# Replacements in a nanobody against an IS200/IS605 transposase

The target is an IS200/IS605 family transposase from an Omnitrophica bacterium.

Target sequence: MVGRNYHQIFNHFVWRTKESEPLLSDEIRERVHQAIWEKCKELGCPPIAIGSIEDHIHLLVEMKPSISPAELIKSVKGSSSHYISQDLITDRPFHWQSSYGVFSISKRIVPKTRDYVLNQRQHHSEGPVFQELERTE

Starting nanobody (VHH), numbered sequentially along the chain: EVKLVESGGGLVQPGGSLRLSCAASGSISRFYAIGWYRQTPGKQRDLVADILFFGLIDYGDSVKGRFTISRDNTKNTVYLQMNSLKPEDTAVYYCYGEDRDADEYWGQGTQVTVSS

The two are predicted to dock like this:
């Protein structure tokens, strides 16, 4: 490959609360999103969009070339789980499901994916749930 | 490895219709985006239509309202219904897919010629 011009790597992550429990209430959702957003920036991976409903999160992010998708999601899940457990949901256990889904997407698709990620409640309430895209492994 | 094979191209008069089919050798649900591009000699391939995995459909401006893309996941096939065809729709039409790793898959192309 002639020279590496590909430092624009875009990943779409999907992950769920443990056993898909509906713990991401409207009351805490924005604070959870903000914590994840800030962690992505700390890791040098500019976040583009984040959105959720009660039991799962979508994150669209531009990856720093030196960090793997596995490293990013481990850091994001770890820090957000700690924050949620300490500050947001203190009266019951909170855990993320251990698996996650990840997609690498081309730059031309980013705007469409951003819109999809930002409008999760609308997409789930107005149309069929797209189980394949939302699968975690 | 999934292969994409187009069919349904041909010669048609202006105002006519054609239906293109793209058969995949495996599950089309693996594609983040799947659809159609077209190319005239000496020009870049242009988007005609695609379907994103979560159901969003996009059309090129010149075909909006005249062409309809659809898919049948049980047959692993994507269709392009082309109505009100014009001479400027003359091109080689390629089925196109982009998988979950952003790898591109292209069919061999099928010629559509709109001529009186």
């Amino acid at each position: 490959m002639v020279g590496r011009n590909y430092h624009q790597i875009f990943n779409h992550f999907v992950w769920r609360t443990k056993e898909s429990e509906p713990l991401l209430s409207d009351e805490i959702r924005e604070r959870v999103h903000q914590a994840i957003w800030e962690k992505c920036k700390e890791l040098g991976c500019p976040p583009i969009a984040i959105g959720s409903i009660e039991d799962h999160i979508h994150l669209l992010v531009e990856m720093k070339p030196s960090i793997s998708p596995a490293e990013l999601i481990k850091s994001v899940k770890g820090s957000s789980s700690h924050y949620i457990s300490q500050d947001l949901i203190t009266d019951r256990p909170f855990h993320w499901q251990s698996s996650y889904g990840v997609f690498s997407i081309s730059k031309r698709i980013v705007p469409k994916t951003r819109d999809y990620v930002l409008n999760q409640r609308q997409h789930h309430s107005e149309g069929p749930v797209f189980q394949e895209l939302e699968r975690t492994e | 490895e999934v292969k994409l094979v187009e069919s349904g191209g041909g010669l048609v008069q202006p105002g006519g219709s054609l239906r293109l089919s793209c058969a995949a050798s495996g599950s089309i649900s693996r594609f983040y985006a799947i659809g159609w591009y077209r190319q005239t000699p000496g020009k870049q391939r242009d988007l005609v239509a695609d379907i994103l995995f979560f159901g969003l459909i996009d059309y090129g401006d010149s075909v909006k309202g005249r062409f309809t893309i659809s898919r049948d996941n049980t047959k692993n096939t994507v269709y392009l219904q082309m109505n009100s065809l014009k001479p400027e729709d003359t091109a080689v039409y390629y089925c196109y897919g982009e998988d979950r790793d952003a790898d591109e898959y292209w069919g061999q192309g099928t010629q559509v010629t709109v001529s009186s």

All structures and changes in binding described here are computed, and none has been checked by experiment.

## F54→M

Binder F54, in CDR2, rests against Y116 on a target helix. The prediction for F54→M is a probable impairment relative to the parent, the best design so far, which here is the starting nanobody. The mutant cannot be placed reliably on the target, so its contacts are unknown. A flexible methionine may be a poor substitute for a flat ring against tyrosine. We keep F54.

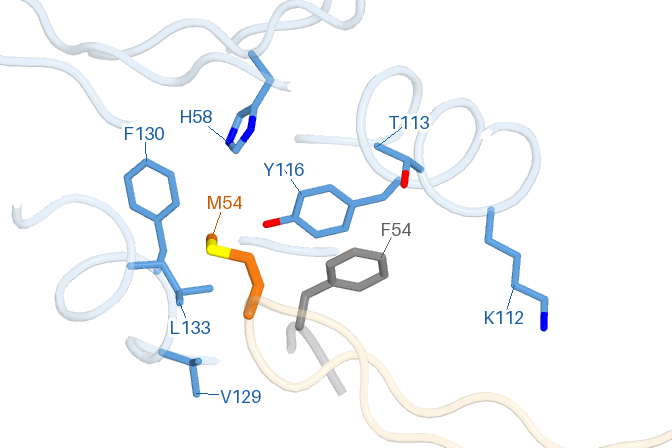
Binder F54→M near target H58, Y116 and L133, with the old side chain gray, the new one orange and target residues blue. These views use one predicted model apiece and draw its polar contacts as dashes; the discussion ignores those that don't recur across predictions.

## E98→D

In the binder's CDR3, E98 hydrogen-bonds to both the backbone and side chain of target S106 and forms a salt bridge with target R108. For E98→D, the model expects binding to fall, and the parent stays. No dependable complex emerges. Aspartate keeps the charge but is one methylene shorter, so reach is the likely problem.

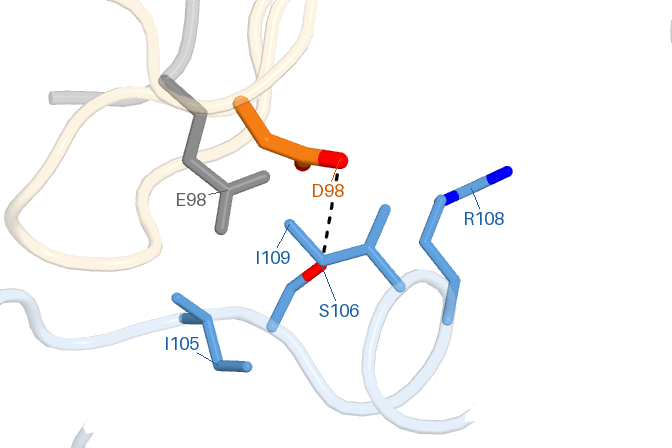
Binder E98→D beside target I105, S106, R108 and I109.

## G55→P

Binder G55, in CDR2, has no consistent contact with the target. G55→P is predicted to reduce affinity and is dropped. The mutant's position is uncertain, and contacts do not explain the loss. Glycine permits backbone angles that proline forbids, so the replacement may distort the loop carrying binder F53 and F54.

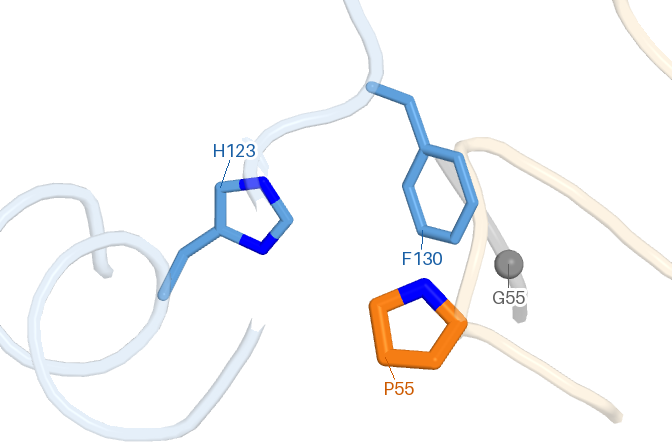
Binder G55→P with target H123 and F130.

## Y32→D

From the binder's CDR1, Y32 lies against target F103, I105 and I109 and hydrogen-bonds to target H12 and T113. Y32→D is modelled as a probable impairment, so tyrosine stays. There is no trustworthy structure to inspect, but a short carboxylate would presumably leave this hydrophobic patch poorly covered and be costly to bury.

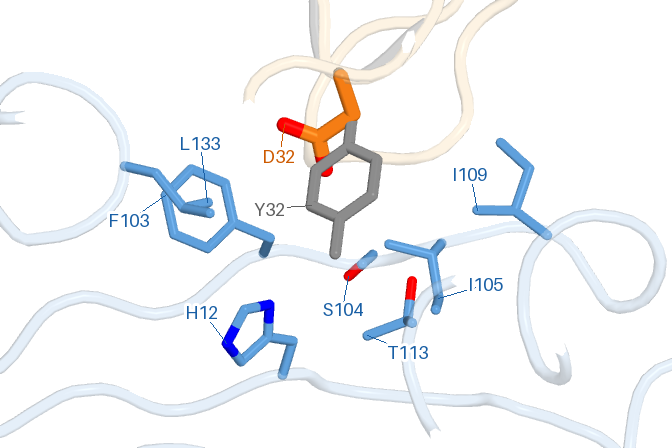
Binder Y32→D, overlaid on the parent's pose, among target H12, F103, I105, I109 and T113.

## F53→R/E98→T

Binder F53, in CDR2, touches target L133, while binder E98 engages target S106 and R108. For F53→R/E98→T, the model expects weaker binding, and neither replacement is kept. The binding geometry is unresolved. Arginine brings charge to a nonpolar contact and threonine cannot form the salt bridge, so either could be responsible.

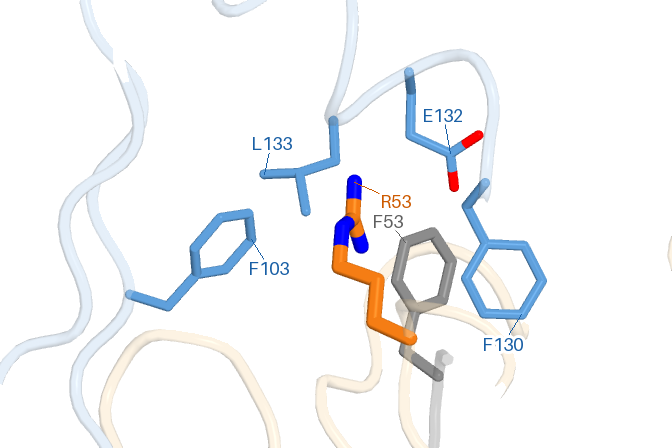
Binder F53→R near target F103, F130, E132 and L133.

## F53→P

Here binder F53, the ring against target L133, is replaced alone. F53→P is predicted to reduce affinity greatly, and the parent stands. The model finds no convincing arrangement for the pair. Proline both removes the aromatic surface and constrains the CDR2 backbone, which together may account for the size of the loss.

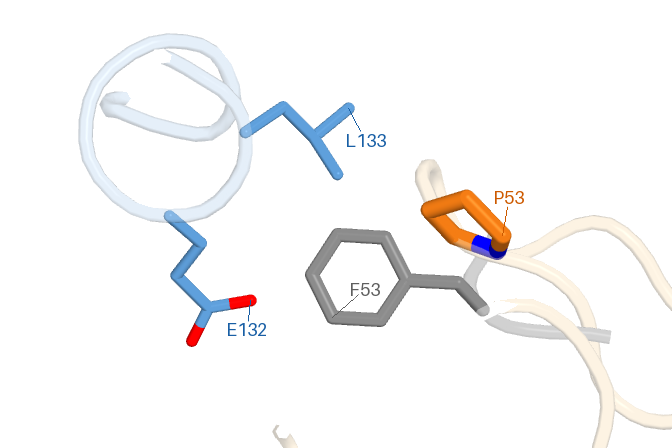
Binder F53→P beside target E132 and L133.

## F54→L

This mutant puts leucine where binder F54 meets target Y116. F54→L is computed to be a probable impairment and is set aside. Its contacts cannot be assigned with any certainty. Since leucine and methionine are both hydrophobic and both fall short, the position seems to need the size or flatness of a ring.

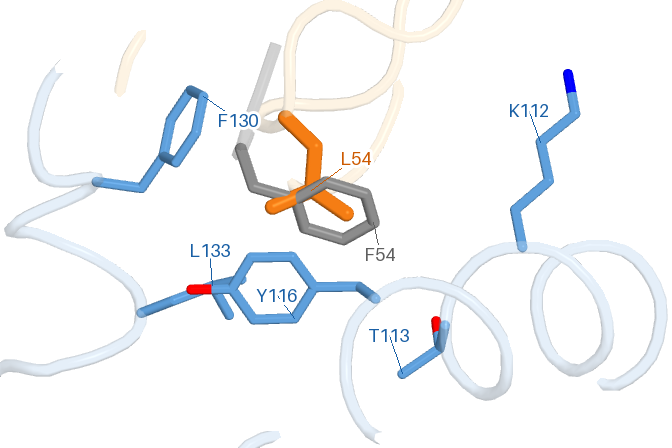
Binder F54→L among target K112, T113, Y116, F130 and L133.

## Y32→F/F53→D

Binder Y32 hydrogen-bonds to target H12 and T113 from its hydrophobic seat, and binder F53 leans on target L133. For Y32→F/F53→D, the model expects binding to fall sharply, so both are discarded. No clear binding mode remains. Phenylalanine lacks the hydrogen-bonding hydroxyl, and aspartate trades a ring for a negative charge near target E132. Both are plausible costs, but this mutant cannot separate them.

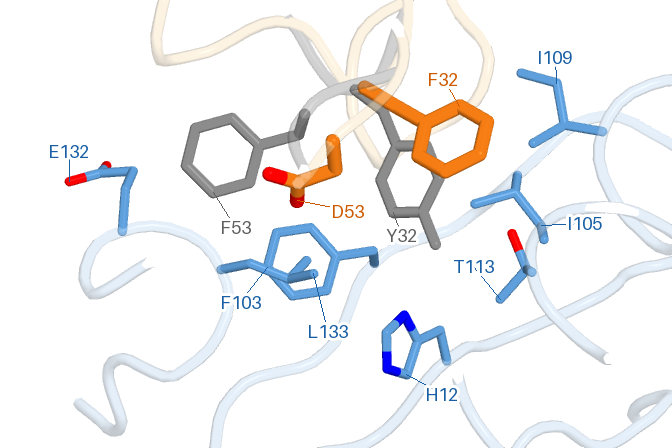
Binder Y32→F/F53→D, overlaid on the parent's pose, with target H12, F103, T113, E132 and L133.

## Y96→F/A102→P

In the binder's CDR3, Y96 touches and hydrogen-bonds to target R108. Binder A102 sits against target S104 and I105, sharing a backbone hydrogen bond with the serine. The Y96→F/A102→P mutant has lower predicted affinity and is not carried forward. Its placement is too doubtful to interpret. Phenylalanine removes a hydroxyl and proline a backbone NH, so either might cost a hydrogen bond.

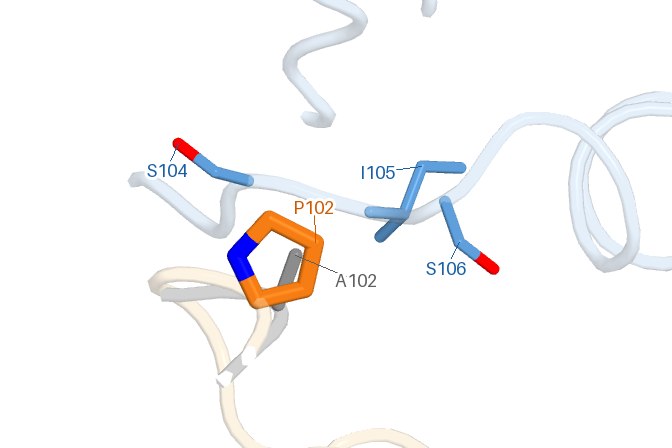
Binder A102→P alongside target S104, I105 and S106.

## D50→M

Binder D50, in CDR2, forms salt bridges with R108 and K112, a turn apart on a target helix. The prediction for D50→M is a probable impairment, and aspartate stays. Although the complex is poorly defined, the likely cost is the loss of a counter-charge for this basic surface.

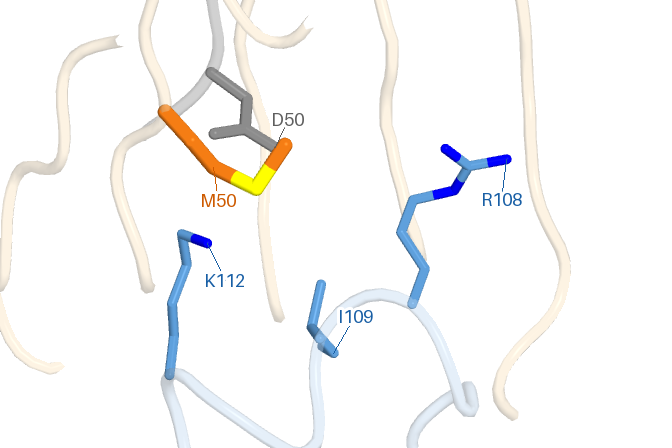
Binder D50→M with target R108, I109 and K112.

## Y32→I

Isoleucine now takes the place of binder Y32, which covers target F103, I105 and I109 and bonds to target H12 and T113. For Y32→I, the model expects binding to drop, leaving the parent unchanged. The new contacts are undetermined. Hydrophobicity alone appears insufficient, perhaps because isoleucine has neither the reach of tyrosine nor its polar tip.

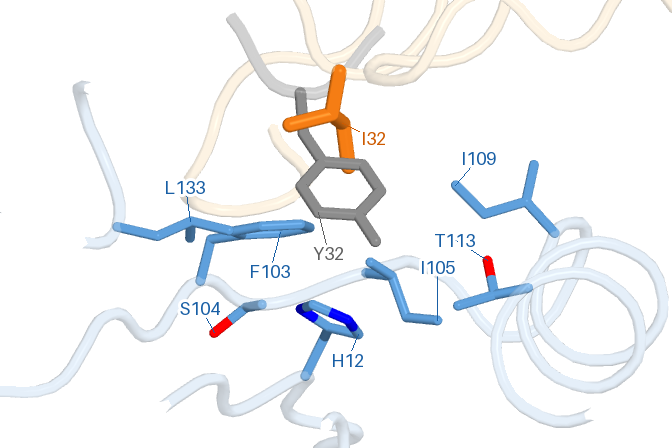
Binder Y32→I among target H12, F103, I105, I109 and T113.

## D101→N

Binder D101, in CDR3, only grazes target S104. D101→N is predicted to be roughly neutral for affinity, so we keep the parent. Asparagine makes the same glancing contact, which suggests that the charge here contributes little.

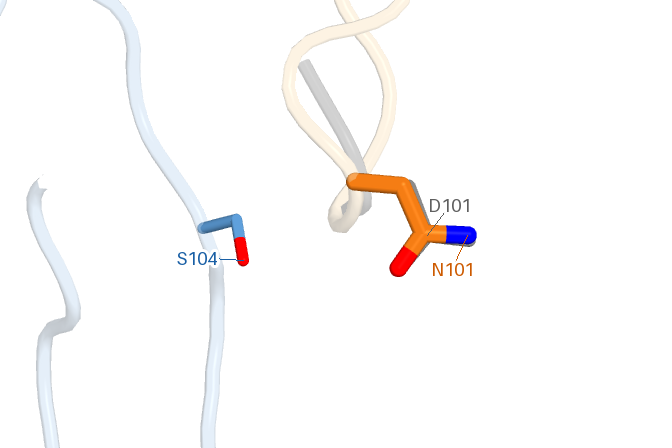
Binder D101→N beside target S104.

## R100→W

Binder R100, also in CDR3, lies on target F103 and makes a main-chain hydrogen bond with target S104. R100→W is modelled as a probable impairment and is dropped. The mutant settles into no reliable orientation. A bulky, rigid indole may fit poorly where arginine can bend, disturbing the backbone pairing with the target strand.

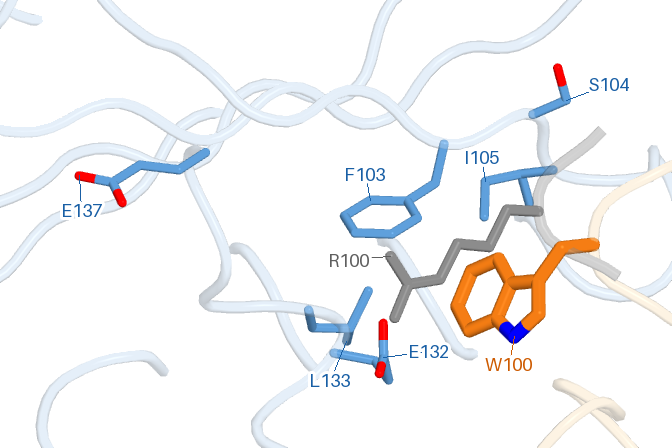
Binder R100→W near target F103, S104, E132 and L133.

## F53→V/A102→G

These replacements shrink binder F53, which touches target L133, and binder A102, which lies along target S104 and I105. For F53→V/A102→G, the model expects binding to weaken, and neither is retained. No credible interface is available to read. Both remove nonpolar surface, and glycine may also loosen CDR3, but their shares of the loss are unknown.

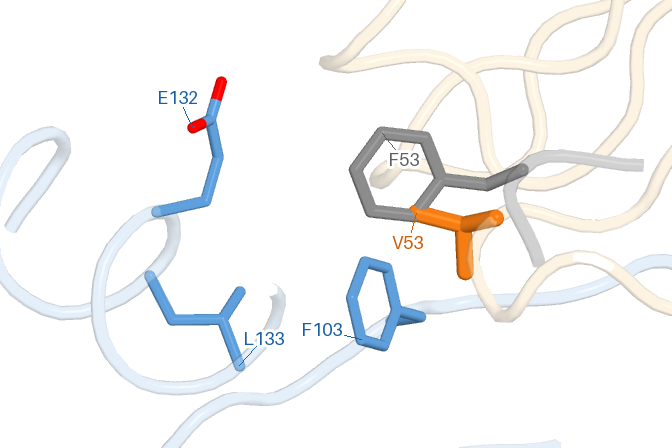
Binder F53→V with target F103, E132 and L133.

## L56→P

Binder L56, in CDR2, rests on target K112. L56→P is predicted to enhance affinity, and this mutant becomes the parent. The proline sits against target Y116 instead. Binder F54 gains contacts with H12, H58 and F103 on the target's strands, while binder Y96 loses its packing against target R108. The proline probably favors a loop shape that seats F54 more deeply, so part of the benefit may come through that neighbor.

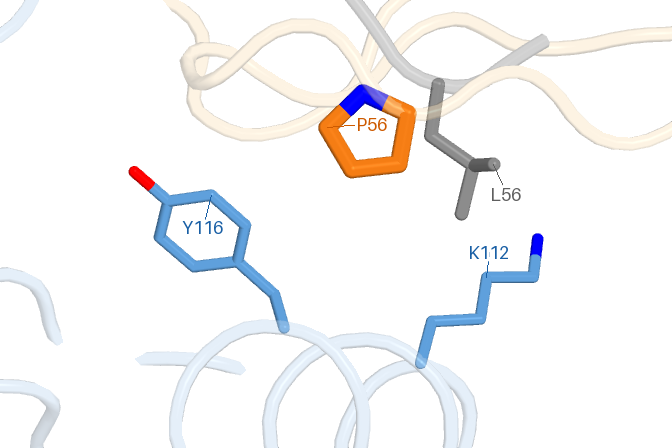
Binder L56→P beside target K112 and Y116.

## F53→Y/I57→T

In the new parent's CDR2, F53 touches target F103 and L133, while I57 makes no lasting target contact. The prediction for F53→Y/I57→T is a probable improvement, and both join P56 in the parent. Binder Y53 lies against target F103 and V129 and hydrogen-bonds to target E132, whereas binder T57 has no regular partner. Keeping the ring while adding a hydroxyl is the likelier explanation, though neither replacement is tested alone.

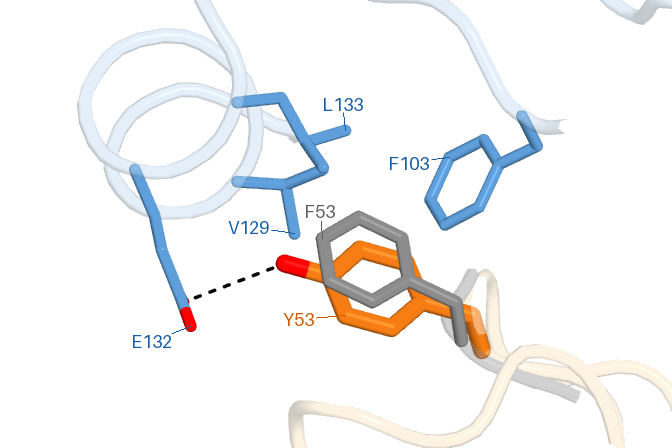
Binder F53→Y among target F103, V129, E132 and L133.

## A33→V

Binder A33, next to Y32 in CDR1, just brushes target I109. For A33→V, the model expects binding to rise, and the replacement is carried forward. Valine makes a real packing contact with that isoleucine, although packing is lost between binder F54 and target V129 and between binder E98 and target S106. The two extra methyl groups probably fill a small hydrophobic gap, outweighing those losses.

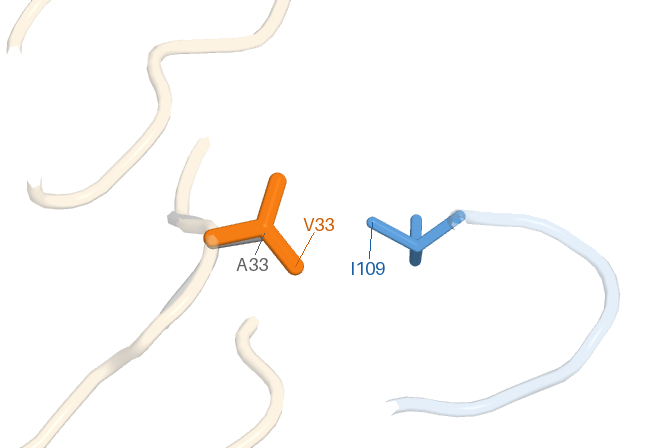
Binder A33→V beside target I109.

## What this target wants from a binder

The best design carries A33→V/F53→Y/L56→P/I57→T. It is predicted to bind far better than the starting nanobody, and its modelled interface is well defined.

Final sequence: EVKLVESGGGLVQPGGSLRLSCAASGSISRFYVIGWYRQTPGKQRDLVADILYFGPTDYGDSVKGRFTISRDNTKNTVYLQMNSLKPEDTAVYYCYGEDRDADEYWGQGTQVTVSS

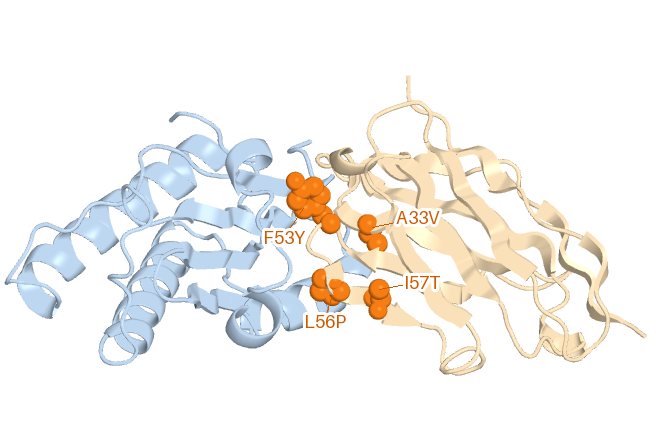
The whole final complex, with the target pale blue, the binder pale orange and side chains that differ from the start as orange spheres.

The predictions favor aromatic rings around target F103. Binder Y32 covers that residue and target I105 and I109 while hydrogen-bonding to target H12 and T113. Binder F54 lies among target H12, H58, F103, Y116 and L133. Binder Y53, in the final complex, touches target F103 and L133 and bonds to target E132. Beside these rings, the favored binder residues are a small branched hydrophobe at 33, against target I109, and proline at 56, against target Y116 and H123.

They also favor acids facing the basic helix. In the final model, binder D50 and D58 pair with target K112, while binder E98 and E104 pair with target R108, which binder Y96 also contacts. At binder position 98, the length of glutamate appears to matter as well as its charge. Binder R100 and A102 hold the target strand through backbone hydrogen bonds to its S104, and D101 between them tolerates asparagine.

The predictions disfavor nonaromatic residues at binder positions 32, 53 and 54, removing the acid at 50, shortening it at 98, and tryptophan at 100. Proline has to be judged site by site: it is favored at binder position 56 but disfavored at 53 and 55 in the same loop.